The target is a SnoaL-like domain-containing protein from Bacteroidota, and the binder is a nanobody. Residues are numbered sequentially along each chain as shown.

Target sequence: MENLKTFFQELYYNFNTRKIDLVIARMTDDVKWANGMEGGYVFRHKGVKEYWTRQFTMIRSNVTPLEIEQEKDLVKIKVHQVVHDLNETLLSDEIVYHYFRMRGDRIAGFDIGKAP

Starting nanobody sequence: QVQLQESGGGLVQAGGSLRLSCAASAALSSFYMMGWYRQAPGKERAAAAAAFGNGNTVAADSVKGRFTISRDNAKNTVYLQMNSLKPEDTAVYYCAAGDREYPSVTYWGQGTQVTVSS

Predicted starting complex, target first:
Amino acid sequence: MENLKTFFQELYYNFNTRKIDLVIARMTDDVKWANGMEGGYVFRHKGVKEYWTRQFTMIRSNVTPLEIEQEKDLVKIKVHQVVHDLNETLLSDEIVYHYFRMRGDRIAGFDIGKAP
Amino acid sequence: QVQLQESGGGLVQAGGSLRLSCAASAALSSFYMMGWYRQAPGKERAAAAAAFGNGNTVAADSVKGRFTISRDNAKNTVYLQMNSLKPEDTAVYYCAAGDREYPSVTYWGQGTQVTVSS
């Protein structure tokens, strides 16, 4: 298994540079992904790709992982999230938590900000 | 538990205007963002416009220049001013908010119908 820190640093780099197919390739076929912008969840690779395509018509998000913790299959990541509109107007600058449920070396689930 | 209550929907002719209101049971400063989402018949619910804690806003391309989101912090209320309405704006409009500690949309109102006749 790839080093956890390297895995997520690359994941966020690919997301931040809009290489979403590379991010999606690290997900299971049946992934359940929290839809932070629209609420609820999107499912499977197609759902995630459609969601991020819609998101990129409205905002640009830059997410930097700060701290990574793992307990069994759950990875909790403290992130610095900076969001701009398409004209580089700042919308949000927050510290948030990302939760990833792993299945093997792939992501099966993603949630934002909730503590179990 | 935060509650959101929408009002202001109705029937309007194309080219007309409506103003939607969303009253929150908590201070608006507790939210990462508040926004308006809409669901047209047979379609998925999608963001129309959103306001963030710093006062800046974003809108979907389909409504830019026509819809303006604003807030009244003293009344814990967010508004959507909808101008130059088109039949394709016909939808149920939902107020939504994301908790600042969990910046994800978490709270939803029950929705208000907007119908734009040609």

Every structure and every outcome below came from a prediction model, not from a laboratory measurement, so whether any of these nanobodies really binds is unknown.

## Mutant 1: E to Y at position 101, Y to F at position 102

The starting nanobody served as the first reference. Both mutations fell in CDR3. In the reference, E101 made only slight contact with the target's G113, while Y102 lay against the target's G113 and K114. The double mutant was predicted to bind far worse, and the reference stayed as it was. The model did not settle on a reliable placement for either new side chain, so no new contacts can be read. One possible factor is charge: tyrosine at 101 removed an acid close to the basic K114. The pair was tested together, so neither mutation can be blamed alone.

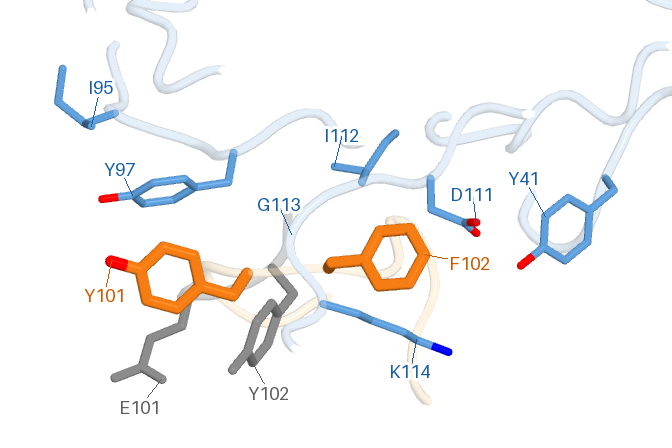
Close-up of E to Y at position 101 and Y to F at position 102, laid onto the earlier pose, with old side chains gray, new ones orange and target residues, including G113 and K114, blue. Each close-up shows one of several predicted models, with close polar atoms joined by dashes; a bond that most other predictions lack is treated as absent in the text.

## Mutant 2: M to F at position 33

M33 sat in CDR1 and had no steady contact with the target. Against the unchanged starting reference, this single mutant was predicted to bind far worse, and it was not carried forward. The new phenylalanine had no dependable placement. Since the old residue was not touching the target, the contacts do not explain the result.

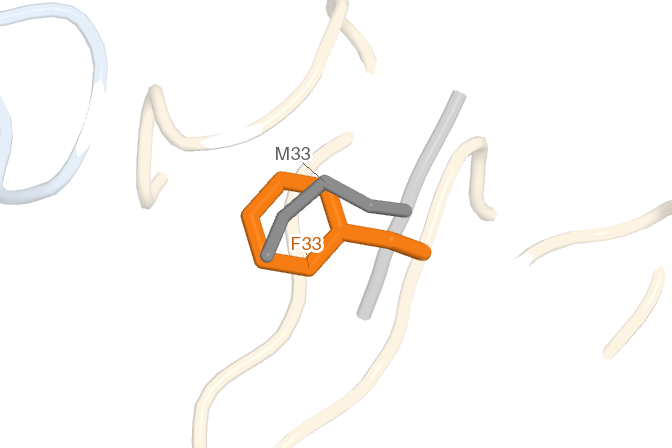
Close-up of M to F at position 33, with no target residue close enough to be drawn.

## Mutant 3: F to L at position 52, A to G at position 59

Both positions belonged to CDR2. F52 packed against the target's L91, and A59 just grazed the target's M58. With both changed, the nanobody was predicted to bind far worse than the starting reference, which was kept. Neither replacement was placed with confidence. Leucine is nonpolar like phenylalanine but smaller and without an aromatic ring, so it may have covered L91 less well. The glycine could also have contributed, and this mutant cannot separate the two.

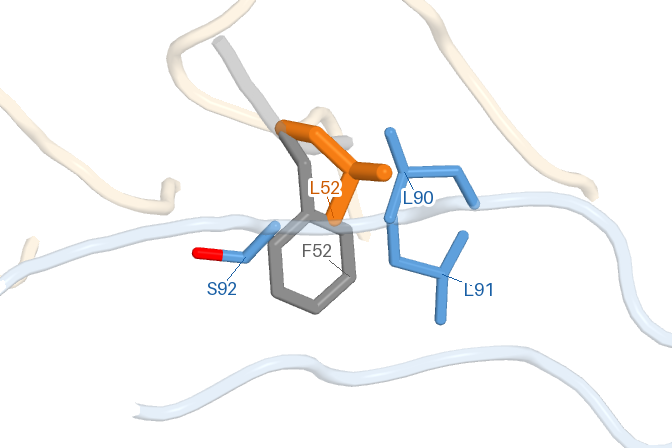
Close-up of F to L at position 52, laid onto the earlier pose, with the target's L90, L91 and S92.

## Mutant 4: P to W at position 103

P103, in CDR3, packed against the target's V96. This lone mutation was predicted to make binding far better, and the mutant became the new reference. W103 still covered V96 and now also lay against the target's E94. The likely reason is size: tryptophan offers much more nonpolar surface than proline to a neighborhood that includes a valine.

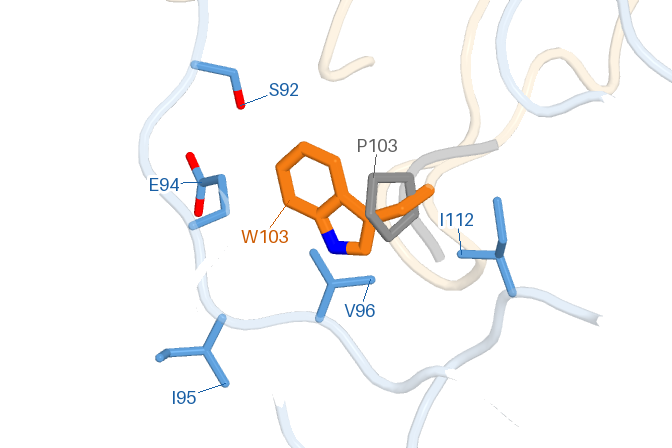
Close-up of P to W at position 103, with target residues including E94, V96 and I112.

## Mutant 5: F to Y at position 52, E to Y at position 101

In the reference carrying W103, F52 packed on the target's L91. E101 was now well engaged with the target's K114, through a hydrogen bond between the two backbones, side-chain packing and a salt bridge. The double mutant was predicted to bind far worse, so the W103 reference stood. Neither tyrosine had a trustworthy placement. Tyrosine carries no negative charge at 101 to pair with K114, which probably hurt, though the added hydroxyl at 52 may have mattered too.

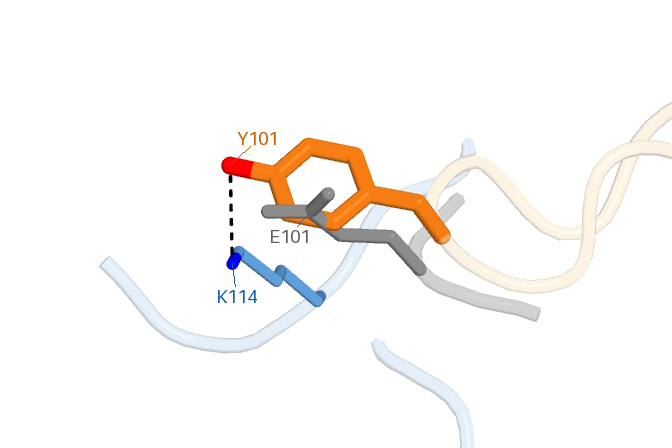
Close-up of E to Y at position 101, with the target's K114.

## Mutant 6: Y to R at position 102, W to S at position 103

Y102 made light contact with the target's I112, G113 and K114, and W103 packed on E94 and V96. Changing both was predicted to give worse binding, and the reference did not move. The side chain of R102 gained a hydrogen bond to the backbone of I112, but S103 kept only V96. Serine is small and polar, so the lost nonpolar surface at 103 may have outweighed the new hydrogen bond.

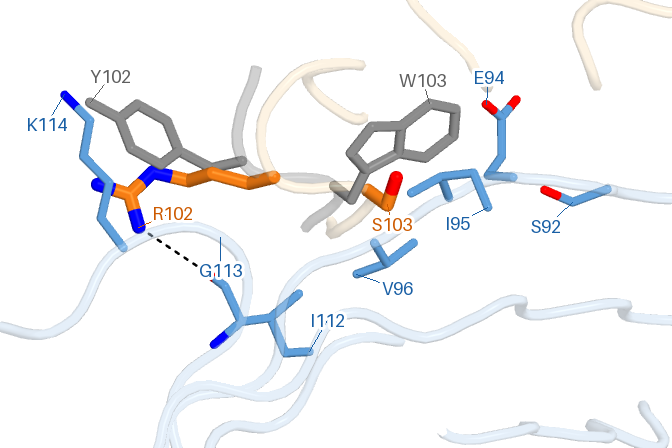
Close-up of Y to R at position 102 and W to S at position 103, with target residues including E94, V96, I112 and K114.

## Mutant 7: E to D at position 101, Y to R at position 102

The reference still had E101 bound to the target's K114 by backbone hydrogen bond, packing and salt bridge, with Y102 resting lightly on I112, G113 and K114. This pair was predicted to bind about as well as the reference, which was retained. D101 kept the backbone hydrogen bond but lost the packing and the salt bridge. R102 lightly touched Y41, D111, I112 and G113. Aspartate is one carbon shorter than glutamate, which may explain the weaker hold on K114; arginine's positive charge near D111 could have compensated.

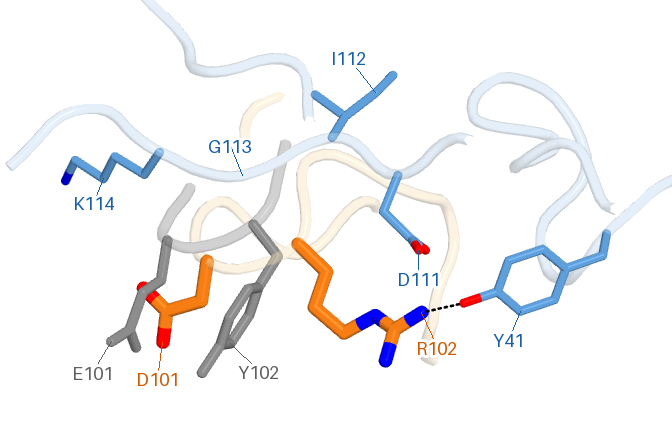
Close-up of E to D at position 101 and Y to R at position 102, with target residues including Y41, D111, I112 and K114.

## Mutant 8: M to F at position 33, G to A at position 98, W to L at position 103

Neither M33 nor G98 had a steady target contact in the reference, while W103 packed on E94 and V96. The triple mutant was predicted to bind better, and all three mutations were carried into the new reference. L103 held the same two target residues as tryptophan had. F33 brushed M37, and A98 still touched nothing steadily. Elsewhere, Y32 gained a hydrogen bond with the target's S92 and packed on S92 and E94, while E101 lost its packing on K114. The new role of Y32 may account for part of the gain, but the three mutations cannot be ranked.

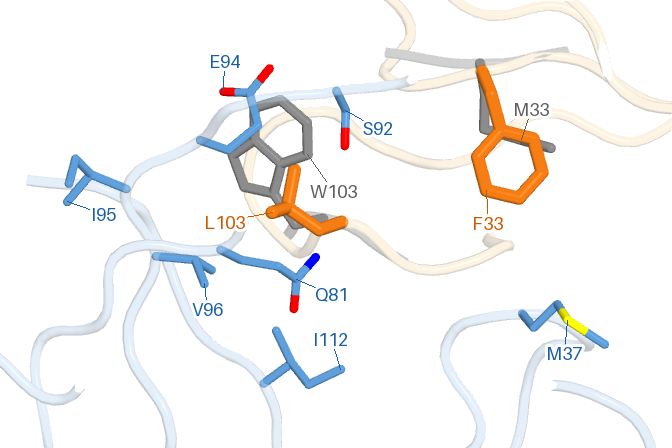
Close-up of M to F at position 33 and W to L at position 103, with target residues including M37, S92, E94 and V96.

## Mutant 9: Y to S at position 32

This mutation tested the CDR1 residue that had just come into play: Y32 hydrogen-bonded with the target's S92 and packed on S92 and E94. Alone, the change to serine was predicted to bind worse, so the reference was kept. S32 had no steady target contact at all. Serine is probably too short to reach what tyrosine reached.

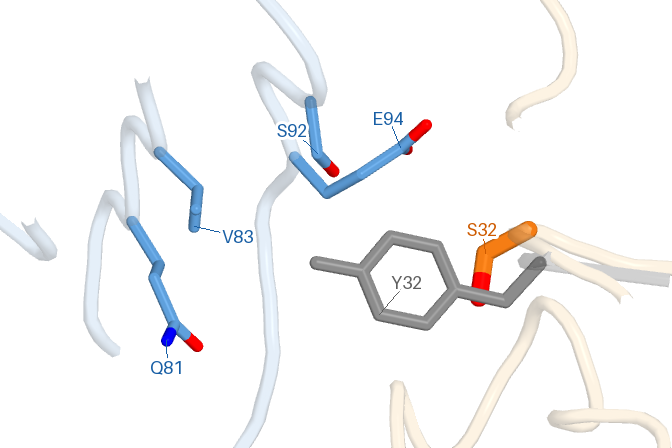
Close-up of Y to S at position 32, with target residues including S92 and E94.

## Mutant 10: A to N at position 98, Y to N at position 102, L to P at position 103

In the reference, A98 made no steady contact, Y102 packed on the target's G113 and K114, and L103 packed on E94 and V96. With all three replaced, the nanobody was predicted to bind far worse, and the reference was unchanged. None of the new side chains was placed reliably. Asparagine at 102 and proline at 103 both offer less nonpolar surface than the residues they replaced, a plausible handicap, but the share of each mutation is unknown.

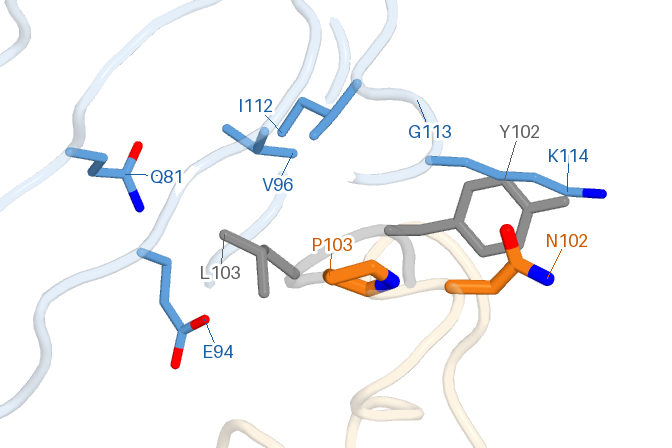
Close-up of Y to N at position 102 and L to P at position 103, laid onto the earlier pose, with target residues including E94, V96, G113 and K114.

## Mutant 11: M to V at position 34, Y to T at position 102

M34, in CDR1, had no steady target contact, and Y102 packed on G113 and K114. Together the two mutations were predicted to bind better, and both entered the new reference. V34 remained without a steady contact. T102 packed on I112 and K114, and E101 regained its packing on K114. The smaller threonine may have left E101 more room beside that lysine, although V34 could have helped indirectly.

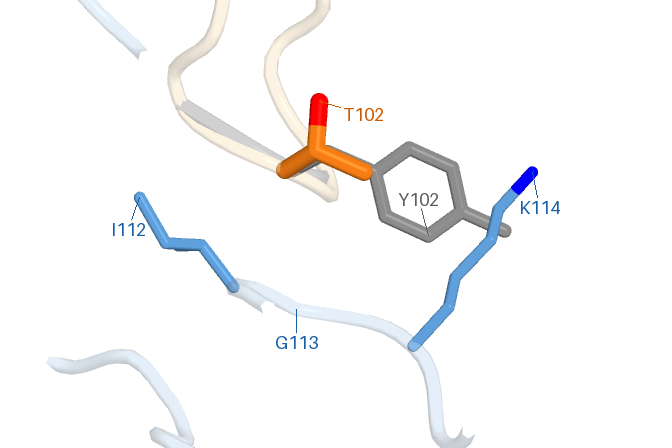
Close-up of Y to T at position 102, with the target's I112, G113 and K114.

## Mutant 12: Y to H at position 32, L to S at position 103

The reference relied on Y32 for a hydrogen bond with S92 and packing on S92 and E94, and on L103 for packing on E94 and V96. The double mutant was predicted to bind far worse and was set aside. H32 kept only E94, S103 made slight contact with G36 and V96, and the salt bridge from E101 to K114 disappeared. Both replacements are smaller and more polar than the originals, which likely cost nonpolar cover, but the two effects cannot be split.

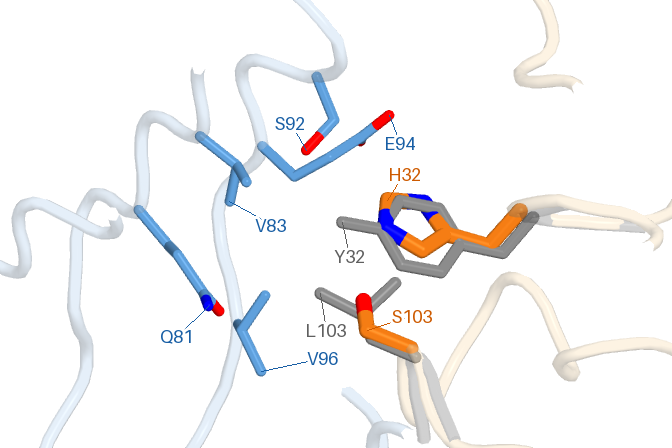
Close-up of Y to H at position 32 and L to S at position 103, with target residues including S92, E94 and V96.

## Mutant 13: E to L at position 101, V to T at position 105

E101 packed on the target's K114 and formed a salt bridge with it. V105 shared a backbone-to-backbone hydrogen bond with G36 and packed on E38 and G39. Changing both was predicted to make binding far worse, leaving the reference in place. Neither new residue had a dependable placement. Leucine has no charge and cannot form a salt bridge with K114, which may be part of the cause; the contribution of threonine at 105 remains open.

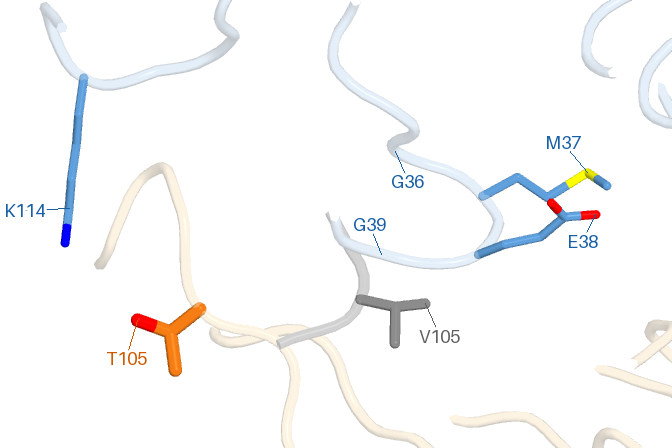
Close-up of V to T at position 105, laid onto the earlier pose, with target residues including G36, E38 and G39.

## Mutant 14: Y to R at position 32

Y32 still held S92 by hydrogen bond and packing, and also packed on E94. Arginine here, as a single mutation, was predicted to bind far worse than the reference, which was kept. R32 packed on E94 but lost S92. Farther along, T102 no longer packed on K114, nor S104 on G36. A positive charge ought to suit the acidic E94, but that attraction apparently did not replace what tyrosine provided.

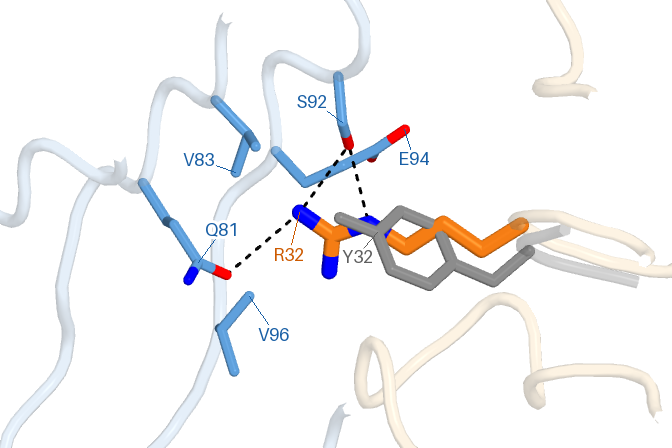
Close-up of Y to R at position 32, with target residues including S92, E94 and V96.

## Mutant 15: E to D at position 101, L to F at position 103

E101 packed on and salt-bridged K114, and L103 packed on E94 and V96. This pair was predicted to bind about equally well, so the reference did not change. F103 covered E94 and V96 and added I112. D101 only lightly touched I112, G113 and K114, and Y32 lost its packing on E94. The extra nonpolar surface of phenylalanine may have balanced the weaker contacts of the shorter acid.

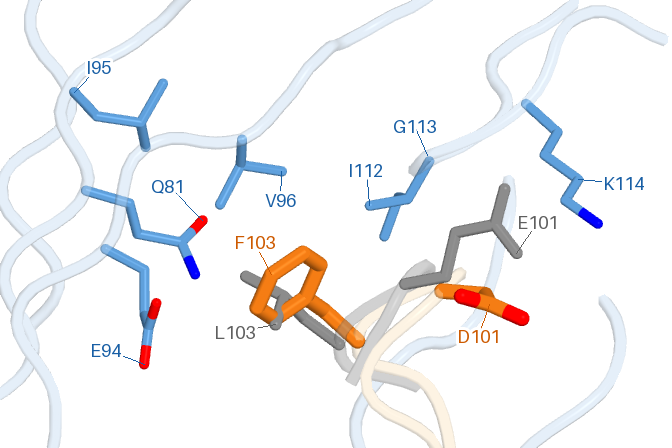
Close-up of E to D at position 101 and L to F at position 103, with target residues including E94, V96, I112 and K114.

## Mutant 16: T to W at position 57

T57, in CDR2, made slight contact with the target's D85 and L91. The single change to tryptophan was predicted to leave binding about the same, and the reference was kept. W57 touched the same two residues just as lightly. The larger side chain evidently found no additional surface to cover.

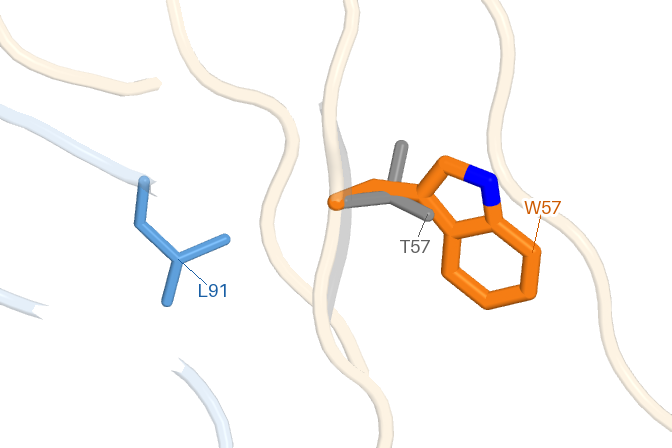
Close-up of T to W at position 57, with the target's L91.

## What this target wants from a binder

The best design was the reference set by mutant 11. It carried F33, V34, A98, T102 and L103, and was predicted to bind far better than the starting nanobody.

Final nanobody sequence: QVQLQESGGGLVQAGGSLRLSCAASAALSSFYFVGWYRQAPGKERAAAAAAFGNGNTVAADSVKGRFTISRDNAKNTVYLQMNSLKPEDTAVYYCAAADRETLSVTYWGQGTQVTVSS

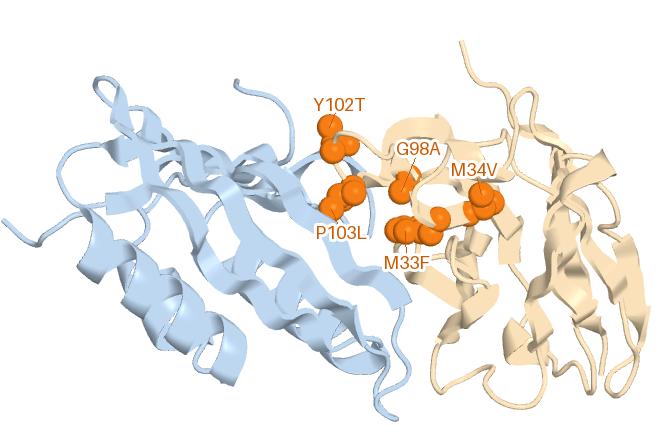
The whole final complex, with the target pale blue, the nanobody pale orange and the side chains that differ from the start shown as orange spheres.

The clearest lesson is at position 103, which faces the target's E94 and V96. The predictions favor a large nonpolar side chain there: tryptophan helped on its own, leucine was part of a better mutant, and phenylalanine appeared in one that held level. Serine and a return to proline appeared only in mutants that fared worse, always alongside other mutations.

Position 32 favors tyrosine, once it engages S92 and E94. Serine and arginine each lowered predicted binding alone, so reaching E94 without S92 was not enough.

Position 101 favors an acid facing the basic K114. Glutamate gave the fuller contacts, and aspartate was tolerated in two pairs. Tyrosine and leucine are best avoided, though neither was tested alone. Beside it, threonine at 102 looks suitable, with the same caution.

In CDR2, phenylalanine at 52 packs on L91, and both mutants that replaced it fared far worse, each with a second mutation. N54 and N56 make side-chain hydrogen bonds to the backbone of L90, and R100 in CDR3 forms a salt bridge with E94. These three were never varied, so keeping them is prudent rather than proven. V105 also deserves caution, while enlarging position 57 brought no predicted benefit.

Finally, context matters. Phenylalanine at 33 fared far worse alone in the starting nanobody, yet was part of a better mutant later. A mutation's predicted effect belongs to the background in which it was tried.